The site on translation initiation factor IF-1 posed a problem of mixed chemistry. Its strands placed leucine, isoleucine and methionine among charged side chains, and its loops presented an aspartate, an arginine and backbone groups able to hydrogen-bond. An antibody Fv had to cover the nonpolar surface while finding partners for the polar groups it took out of water.

Target sequence: MARSSTPRRGPRRSSRTRTRNTDGEVQKEEAVVLDAVVTQALPNAMFEVQLENEHKLIAYAAGRMRRYFIRITPGDRIRVELSPYDLTRGRIVYRYRD

Starting design: VH: QVQLQESGPGLVKPSETLSLTCTVSGFSISGSSIHWVRQAPGKGLEWLGVIFYLGNAKYNTPFTSRLTISVDTSKNQFSLKLSSVTAADTAVYYCARLMSSAFDHWGQGTLVTVSS VL: EIVLTQSPDFQSVTPKEKVTITCRASQSVDFFLHWYQQKPDQSPKLLIKHASQLESGIPSRFSGSGSGTDFTLTINSLEAEDAATYYCQQSKNYLFTFGQGTKLEIK

In silico complex, binder last:
Amino acid sequence: MARSSTPRRGPRRSSRTRTRNTDGEVQKEEAVVLDAVVTQALPNAMFEVQLENEHKLIAYAAGRMRRYFIRITPGDRIRVELSPYDLTRGRIVYRYRD
Amino acid sequence: QVQLQESGPGLVKPSETLSLTCTVSGFSISGSSIHWVRQAPGKGLEWLGVIFYLGNAKYNTPFTSRLTISVDTSKNQFSLKLSSVTAADTAVYYCARLMSSAFDHWGQGTLVTVSS
Amino acid sequence: EIVLTQSPDFQSVTPKEKVTITCRASQSVDFFLHWYQQKPDQSPKLLIKHASQLESGIPSRFSGSGSGTDFTLTINSLEAEDAATYYCQQSKNYLFTFGQGTKLEIK
Repeated sequence: MARSSTPRRGPRRSSRTRTRNTDGEVQKEEAVVLDAVVTQALPNAMFEVQLENEHKLIAYAAGRMRRYFIRITPGDRIRVELSPYDLTRGRIVYRYRD
Repeated sequence: QVQLQESGPGLVKPSETLSLTCTVSGFSISGSSIHWVRQAPGKGLEWLGVIFYLGNAKYNTPFTSRLTISVDTSKNQFSLKLSSVTAADTAVYYCARLMSSAFDHWGQGTLVTVSS
Repeated sequence: EIVLTQSPDFQSVTPKEKVTITCRASQSVDFFLHWYQQKPDQSPKLLIKHASQLESGIPSRFSGSGSGTDFTLTINSLEAEDAATYYCQQSKNYLFTFGQGTKLEIK
């Protein structure tokens, strides 16, 4: 029996284009997805990444990034998934080519 | 030119509510979290809690019933309220920015004395 | 809750000497362990993040090592301005915690 999936989220904007207002926006329990650049590799498949607004956070490779052994190195452009309830850690979900 | 500045009354009577503001500048608050830390005179640092820019908070266990941390993004201000204070709440109160998992900038701190 | 225990609580040291301060966590914090310096009447100042990464602007005589539960802050040639209280802090899990502090004085 197939159950209807959660509606697909609309596109997320990069942090460079608009600052979200915590008072004026109703957030669902969906992840926030942002573009970033890897600034440093850390132990245990973790990385320091920098958002377009220069904020830095710790992200880890997860899901298909780990399953397919996708290498992530400093300078790579990546997409990071953040919980709207905890923005100190993120999941790297995509690596842009070049 | 990252700056954090705590402000509020320096003297609070027992059983009343301690209320502080942290005003920030020099960085985007999007993607940031502001934490509150206090230090009783001659004692160590005690983490109180955090507010995320989306408005949710986490509090240290002893404070869950008395502590409220909030944000007003239009003013770049973070607020702390601690209700039902006693002399044990006398401390210097700091706000601090979390960056790459560490507190890279701290306010100057403000001393709050709880006394009759 | 993760308890951080520093050793020693207090140390009186001679300039130019090597100083070692330890921090032990009650459970693994991986590399999410940071060191701060606090001088009297000042705010804490970040020295080392992620166990071993020296923060920009901090003198190279400071270094950190360790992972998991056992961490060390080292000052390789103590200078007079290093007299301060030093704190470790973990960010592995919310309910962030600090060690109790290590006060260094100059002989």

Every structure and binding effect described here was predicted by computation rather than measured. H: and L: mark the binder's heavy and light chains, numbered sequentially, and unprefixed residues are the target's. Each candidate was made from and compared with the reference, the best design up to that point.

## Candidate 1: H:Met99Val

H:Met99, in CDR-H3, lay against His55 and Lys56. With valine, predicted affinity was far lower, and no reliable complex emerged. A short, branched side chain probably could not match methionine's flexible reach.

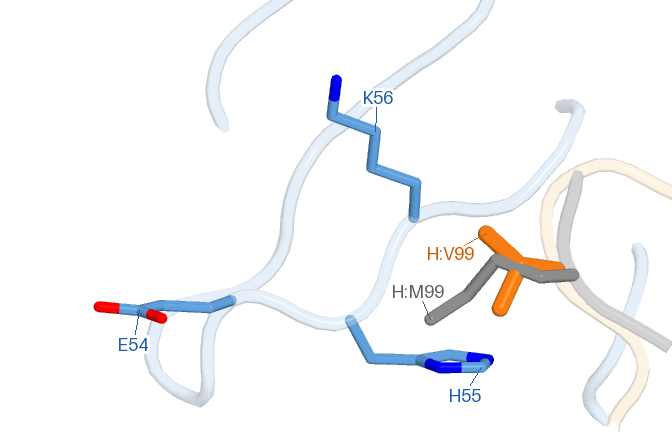
H:Met99Val near Glu54, His55 and Lys56, with the old side chain gray, the new one orange and target residues blue. In every panel, a dashed line is a polar contact in that particular model; the discussion ignores those that don't recur across predictions.

## Candidate 2: H:Gly31Asp and H:Tyr53Phe

H:Gly31 in CDR-H1 made a backbone hydrogen bond to His55, and H:Tyr53 in CDR-H2 touched Leu87. The pair lowered predicted affinity sharply. The binding geometry was uncertain, and the added charge could not be judged apart from the removed hydroxyl.

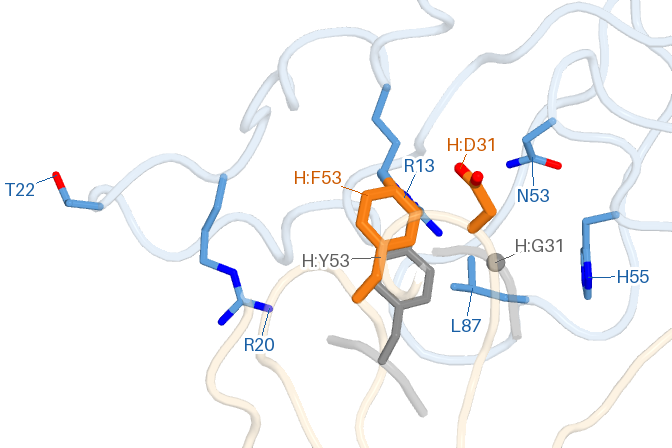
H:Gly31Asp and H:Tyr53Phe with Asn53, His55 and Leu87.

## Candidate 3: H:Ser101Tyr

H:Ser101, in CDR-H3, only grazed Ile58 and Arg89. Tyrosine gave much lower predicted affinity. The binder could not be placed reliably, perhaps because the ring had no room.

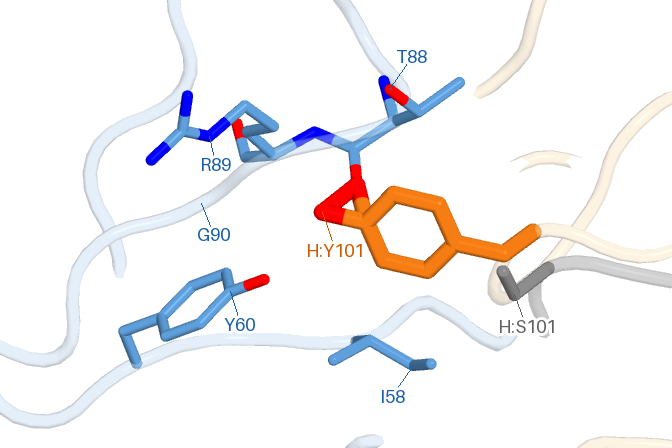
H:Ser101Tyr with Ile58, Tyr60, Thr88 and Arg89.

## Candidate 4: L:Lys92Asp

L:Lys92, in CDR-L3, made a backbone hydrogen bond to Arg89. Predicted affinity was higher with aspartate, and this candidate became the reference. L:Asp92 formed a salt bridge with Arg89, plausibly turning repulsion into attraction. Elsewhere, L:Asp30 gained a hydrogen bond to Asn44, while H:Tyr53 left Leu87 and the bonds from L:Ser91 to Arg89 and L:Tyr94 to Thr88 disappeared.

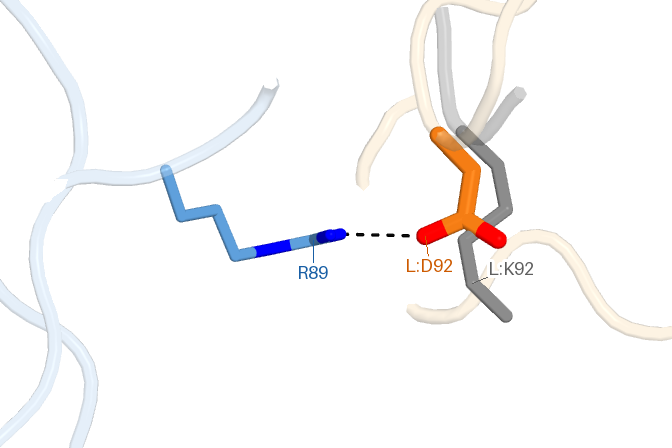
L:Lys92Asp beside Arg89.

## Candidate 5: H:Ser101Val

H:Ser101 now just brushed Ile58. Valine left predicted affinity far lower, with no dependable geometry. Since tyrosine had fared similarly, the position seemed to need something small or serine-like, although its sparse contacts did not show why.

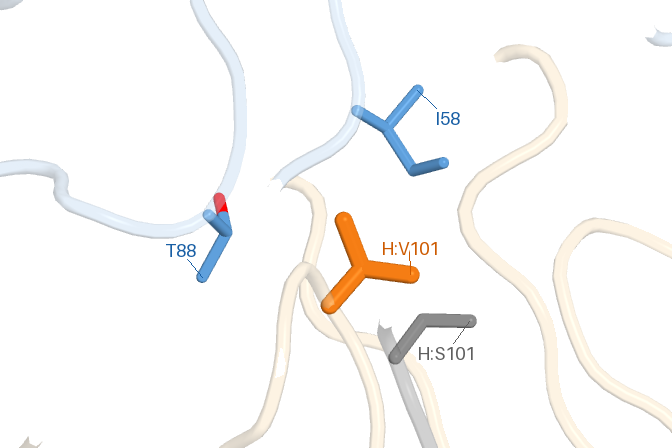
H:Ser101Val with Ile58 and Thr88.

## Candidate 6: H:Ser30Lys and H:Gly31Tyr

These CDR-H1 neighbours made backbone hydrogen bonds to Asn53 and His55, respectively. Together the edits gave higher predicted affinity, and both were carried forward. The bonds survived, and H:Tyr31 settled against Val32, Leu34, Leu51 and Leu82. Covering this hydrophobic patch was a likely benefit, though this candidate did not separate the edits.

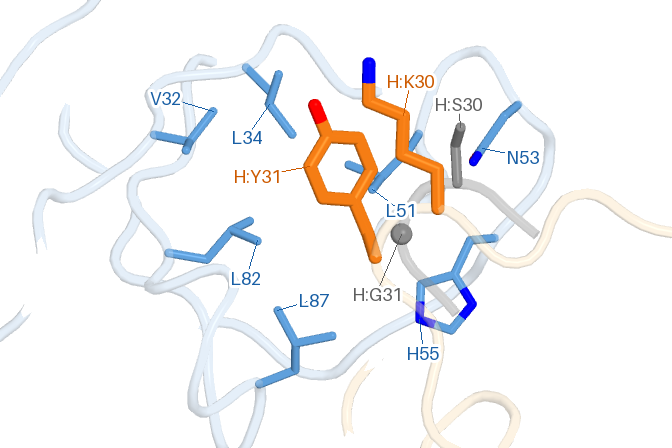
H:Ser30Lys and H:Gly31Tyr with Val32, Leu34, Leu51, Asn53, His55 and Leu82.

## Candidate 7: H:Ser28Leu and L:Asp92Ala

H:Ser28 in CDR-H1 hydrogen-bonded to Asn53, while L:Asp92 held Arg89 by a salt bridge and a backbone bond. Predicted affinity came out much lower. Leucine touched Asn53 without bonding, and alanine kept only the backbone bond. Either lost polar interaction could have contributed.

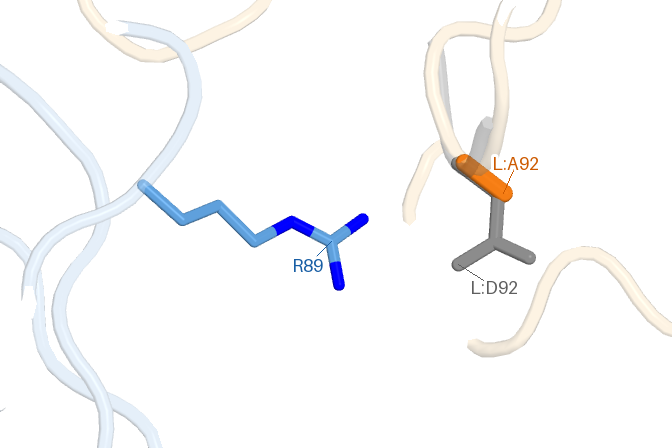
L:Asp92Ala beside Arg89.

## Candidate 8: H:Phe52Asn

H:Phe52, in CDR-H2, rested on Asp86 and Leu87. The edit lowered predicted affinity greatly. Asparagine kept Leu87 and bonded to the Pro84 backbone, but the binder shifted, losing contacts with Asn53 and the H:Ser100 bond to Glu48. The ring apparently helped seat the whole interface.

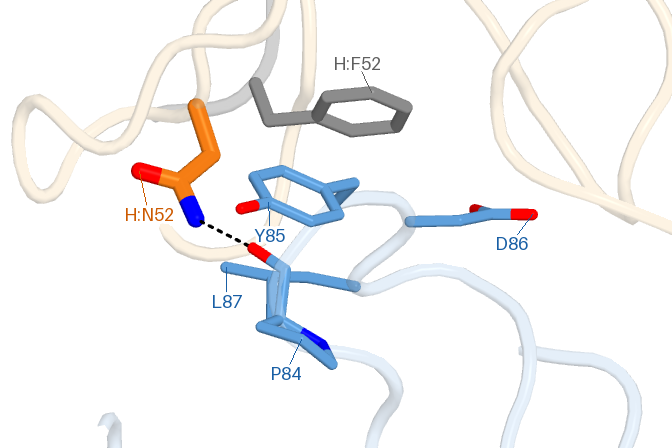
H:Phe52Asn with Pro84, Tyr85, Asp86 and Leu87.

## Candidate 9: H:Ser100Thr

H:Ser100, in CDR-H3, hydrogen-bonded to Glu48 and paired backbone to backbone with Lys56. Predicted affinity was lower with threonine, which touched both residues but made neither bond. Its extra methyl probably disturbed the alignment that hydrogen bonds require, so keeping a hydroxyl was not enough.

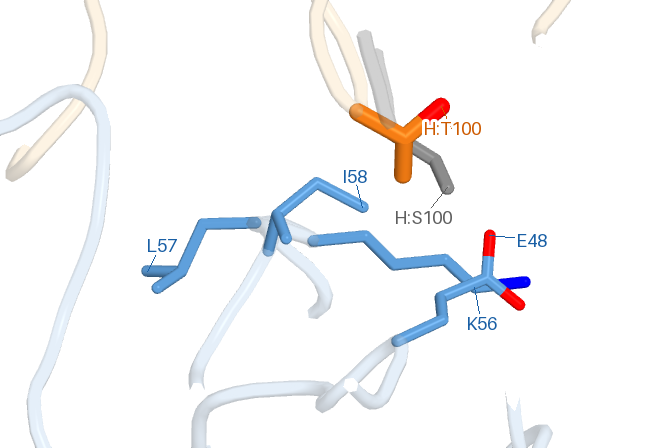
H:Ser100Thr with Glu48, Lys56, Leu57 and Ile58.

## Candidate 10: H:Tyr31Thr

H:Tyr31 covered Val32, Leu34, Leu51 and Leu82 and made a backbone bond to His55. Threonine brought far lower predicted affinity and no trustworthy structure. It was probably too short to cover the patch. Because glycine had allowed a defined complex, branching near the backbone may also have hurt.

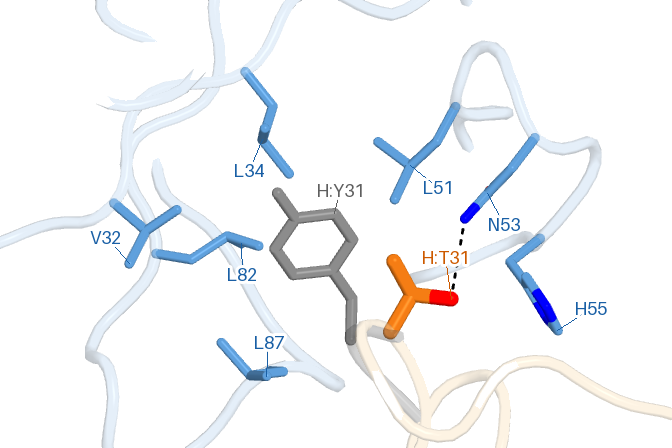
H:Tyr31Thr with Val32, Leu34, Leu51, His55 and Leu82.

## Candidate 11: H:Leu54Thr

H:Leu54, in CDR-H2, leaned on Pro84. Threonine made predicted affinity higher and entered the reference. It kept that contact and added a hydrogen bond to the Pro84 backbone, probably satisfying a carbonyl that leucine could not. H:Lys58 also met Asp86 and L:Tyr94 regained its bond to Thr88, while L:Gln53 lost one to Gln40.

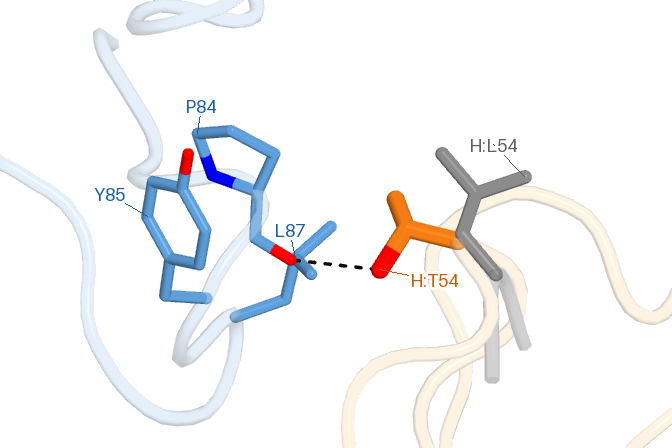
H:Leu54Thr with Pro84, Tyr85 and Leu87.

## Candidate 12: H:Thr54Phe and H:Asn56Leu

Both original CDR-H2 residues hydrogen-bonded to the Pro84 backbone, and H:Asn56 also touched Tyr85. Much lower predicted affinity followed the edits. Phenylalanine contacted Pro84 and leucine contacted Leu87, but neither side chain could donate a hydrogen bond, a likely cost. H:Phe52 and H:Tyr53 also lost contacts along this target loop.

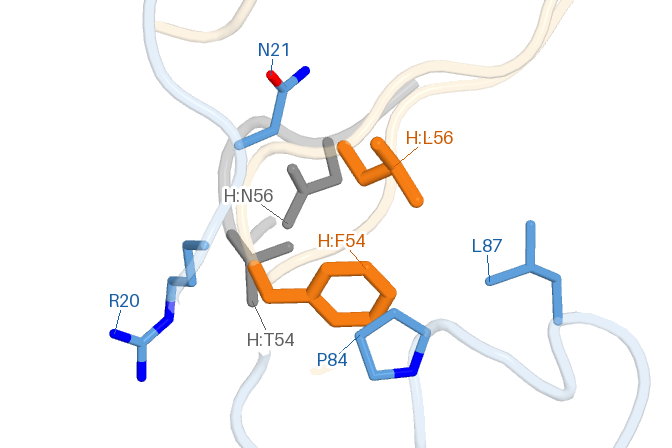
H:Thr54Phe and H:Asn56Leu with Pro84 and Leu87, the old binder overlaid on the new pose.

## Candidate 13: H:Lys58Asn and L:His50Phe

H:Lys58 in CDR-H2 formed a salt bridge with Asp86, and L:His50 in CDR-L2 skimmed Leu42 and Ile58. This candidate's predicted affinity was lower. Phenylalanine pressed more closely on both nonpolar residues, but asparagine scarcely reached Tyr85, and the binder moved. Losing the salt bridges to both Asp86 and Arg89 may have outweighed the added packing.

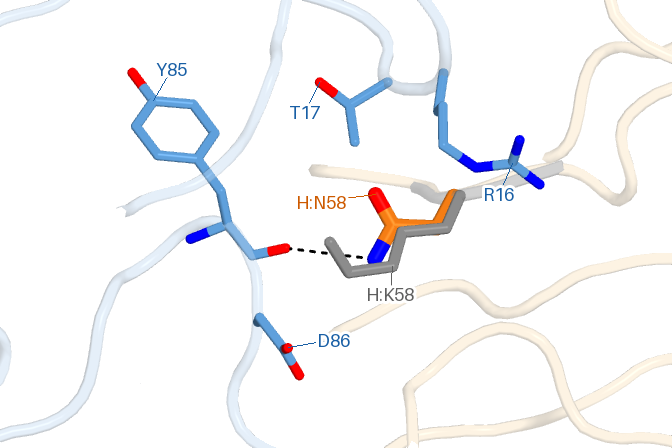
H:Lys58Asn with Tyr85 and Asp86, the old binder overlaid on the new pose.

## Candidate 14: H:Lys30Asn

H:Lys30 made a backbone hydrogen bond to Asn53. Predicted affinity was essentially unchanged, and the reference kept lysine. Asparagine preserved the bond, suggesting that the lysine side chain contributed little.

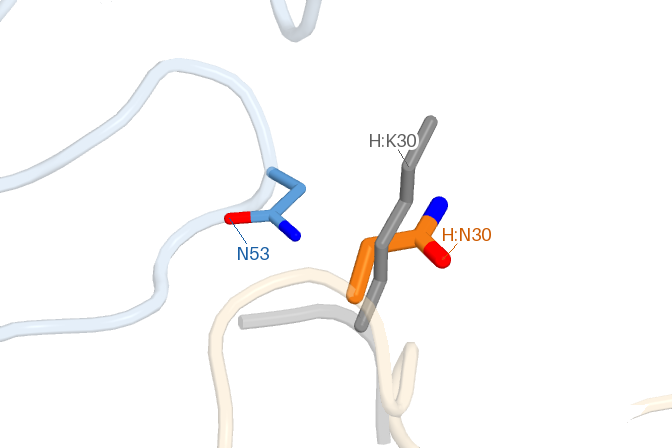
H:Lys30Asn beside Asn53.

## Candidate 15: H:Phe52Asn

With H:Thr54 now present, H:Phe52 lay across Tyr85, Asp86 and Leu87. Asparagine again made predicted affinity far lower. It bonded to the Pro84 backbone, but H:Thr54 lost its own bond there and the binder shifted. One hydrogen bond seemed a poor substitute for the ring's broad contact.

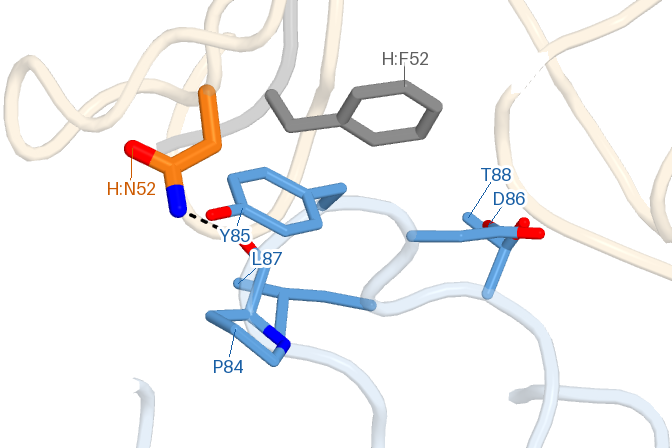
H:Phe52Asn with the loop from Pro84 to Thr88.

## Candidate 16: H:Tyr31Phe

H:Tyr31 now touched Val32, Leu34 and Leu51, alongside its backbone bond to His55. Phenylalanine left predicted affinity about the same, and tyrosine stayed. All these contacts persisted, implying that the ring mattered more than its hydroxyl.

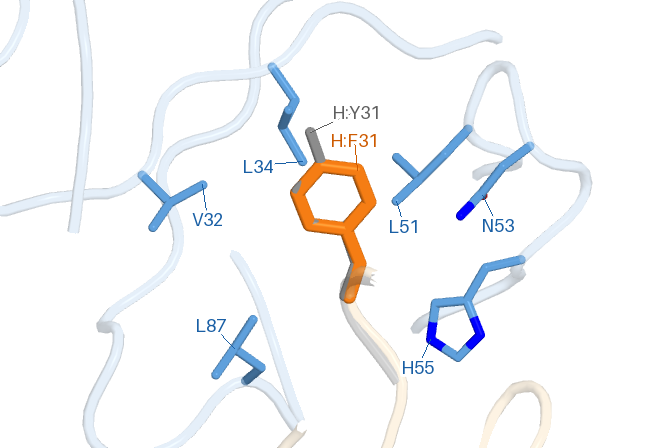
H:Tyr31Phe with Val32, Leu34, Leu51 and His55.

## Candidate 17: H:Phe52Met

H:Phe52 spanned Tyr85, Asp86 and Leu87. Predicted affinity was much lower with methionine, which kept Tyr85 and Leu87 but missed Asp86. The H:Lys58 salt bridge vanished too. Taken with the asparagine results, this suggested a need for a flat, rigid ring beyond simple hydrophobicity.

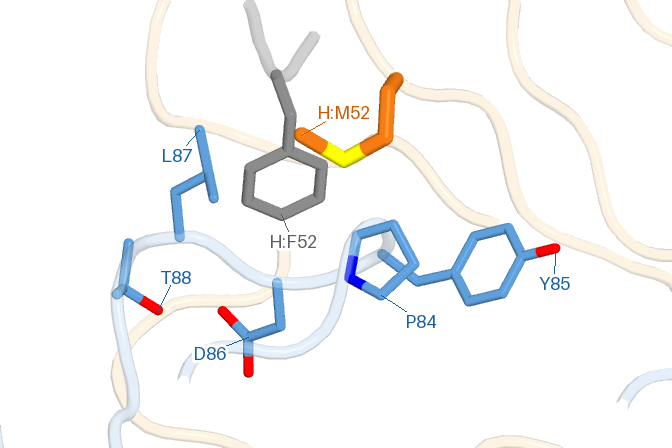
H:Phe52Met with the loop from Pro84 to Thr88.

## Candidate 18: H:Ser100Met and L:Phe31Met

H:Ser100 bonded to Glu48 and Lys56, while L:Phe31 in CDR-L1 covered Leu42, Pro43 and Met46. The two edits gave far lower predicted affinity. H:Met100 touched Glu48, Lys56, Leu57 and Ile58 without hydrogen bonds, L:Met31 lost Leu42, and the salt bridges to Glu48 and Asp86 broke. Depriving Glu48 of partners probably hurt, though neither edit was tested alone.

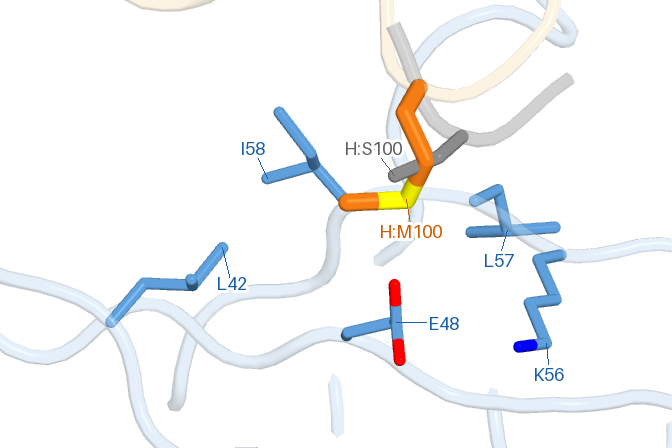
H:Ser100Met with Leu42, Glu48, Lys56, Leu57 and Ile58.

## The final design

Candidate 11 was the best overall, carrying H:Ser30Lys, H:Gly31Tyr, H:Leu54Thr and L:Lys92Asp. Its predicted affinity was far higher than the starting design's, and its interface was modelled with confidence.

Final sequence: VH: QVQLQESGPGLVKPSETLSLTCTVSGFSIKYSSIHWVRQAPGKGLEWLGVIFYTGNAKYNTPFTSRLTISVDTSKNQFSLKLSSVTAADTAVYYCARLMSSAFDHWGQGTLVTVSS VL: EIVLTQSPDFQSVTPKEKVTITCRASQSVDFFLHWYQQKPDQSPKLLIKHASQLESGIPSRFSGSGSGTDFTLTINSLEAEDAATYYCQQSDNYLFTFGQGTKLEIK

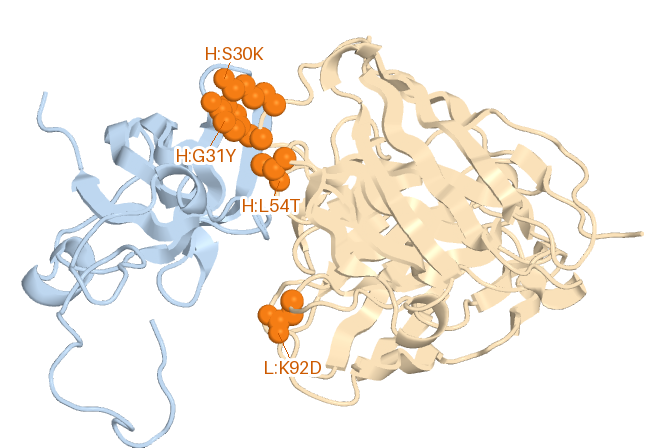
The final complex, with the target pale blue, the binder pale orange and side chains that differ from the start as orange spheres.

## What the target wanted

The predictions favored aromatic rings at two heavy-chain positions: H:Tyr31, or phenylalanine there, over Val32, Leu34 and Leu51, and H:Phe52 across Tyr85 to Leu87. L:Phe31 and L:Phe32 covered the patch around Met46, although their individual importance was untested.

Polar groups were best met by matched partners. The favored design paired L:Asp92 with Arg89, H:Lys58 with Asp86 and the framework residue L:Lys49 with Glu48, while H:Thr54 and H:Asn56 donated hydrogen bonds to the Pro84 backbone. In CDR-H3, the predictions preferred the long, flexible H:Met99 followed by the small H:Ser100 and H:Ser101. H:Lys30, which bonded through its backbone, could also be asparagine.

The changes to avoid, by these predictions, were shortening that methionine, enlarging those serines, removing either key ring, and trading hydrogen bonds or salt bridges for nonpolar bulk.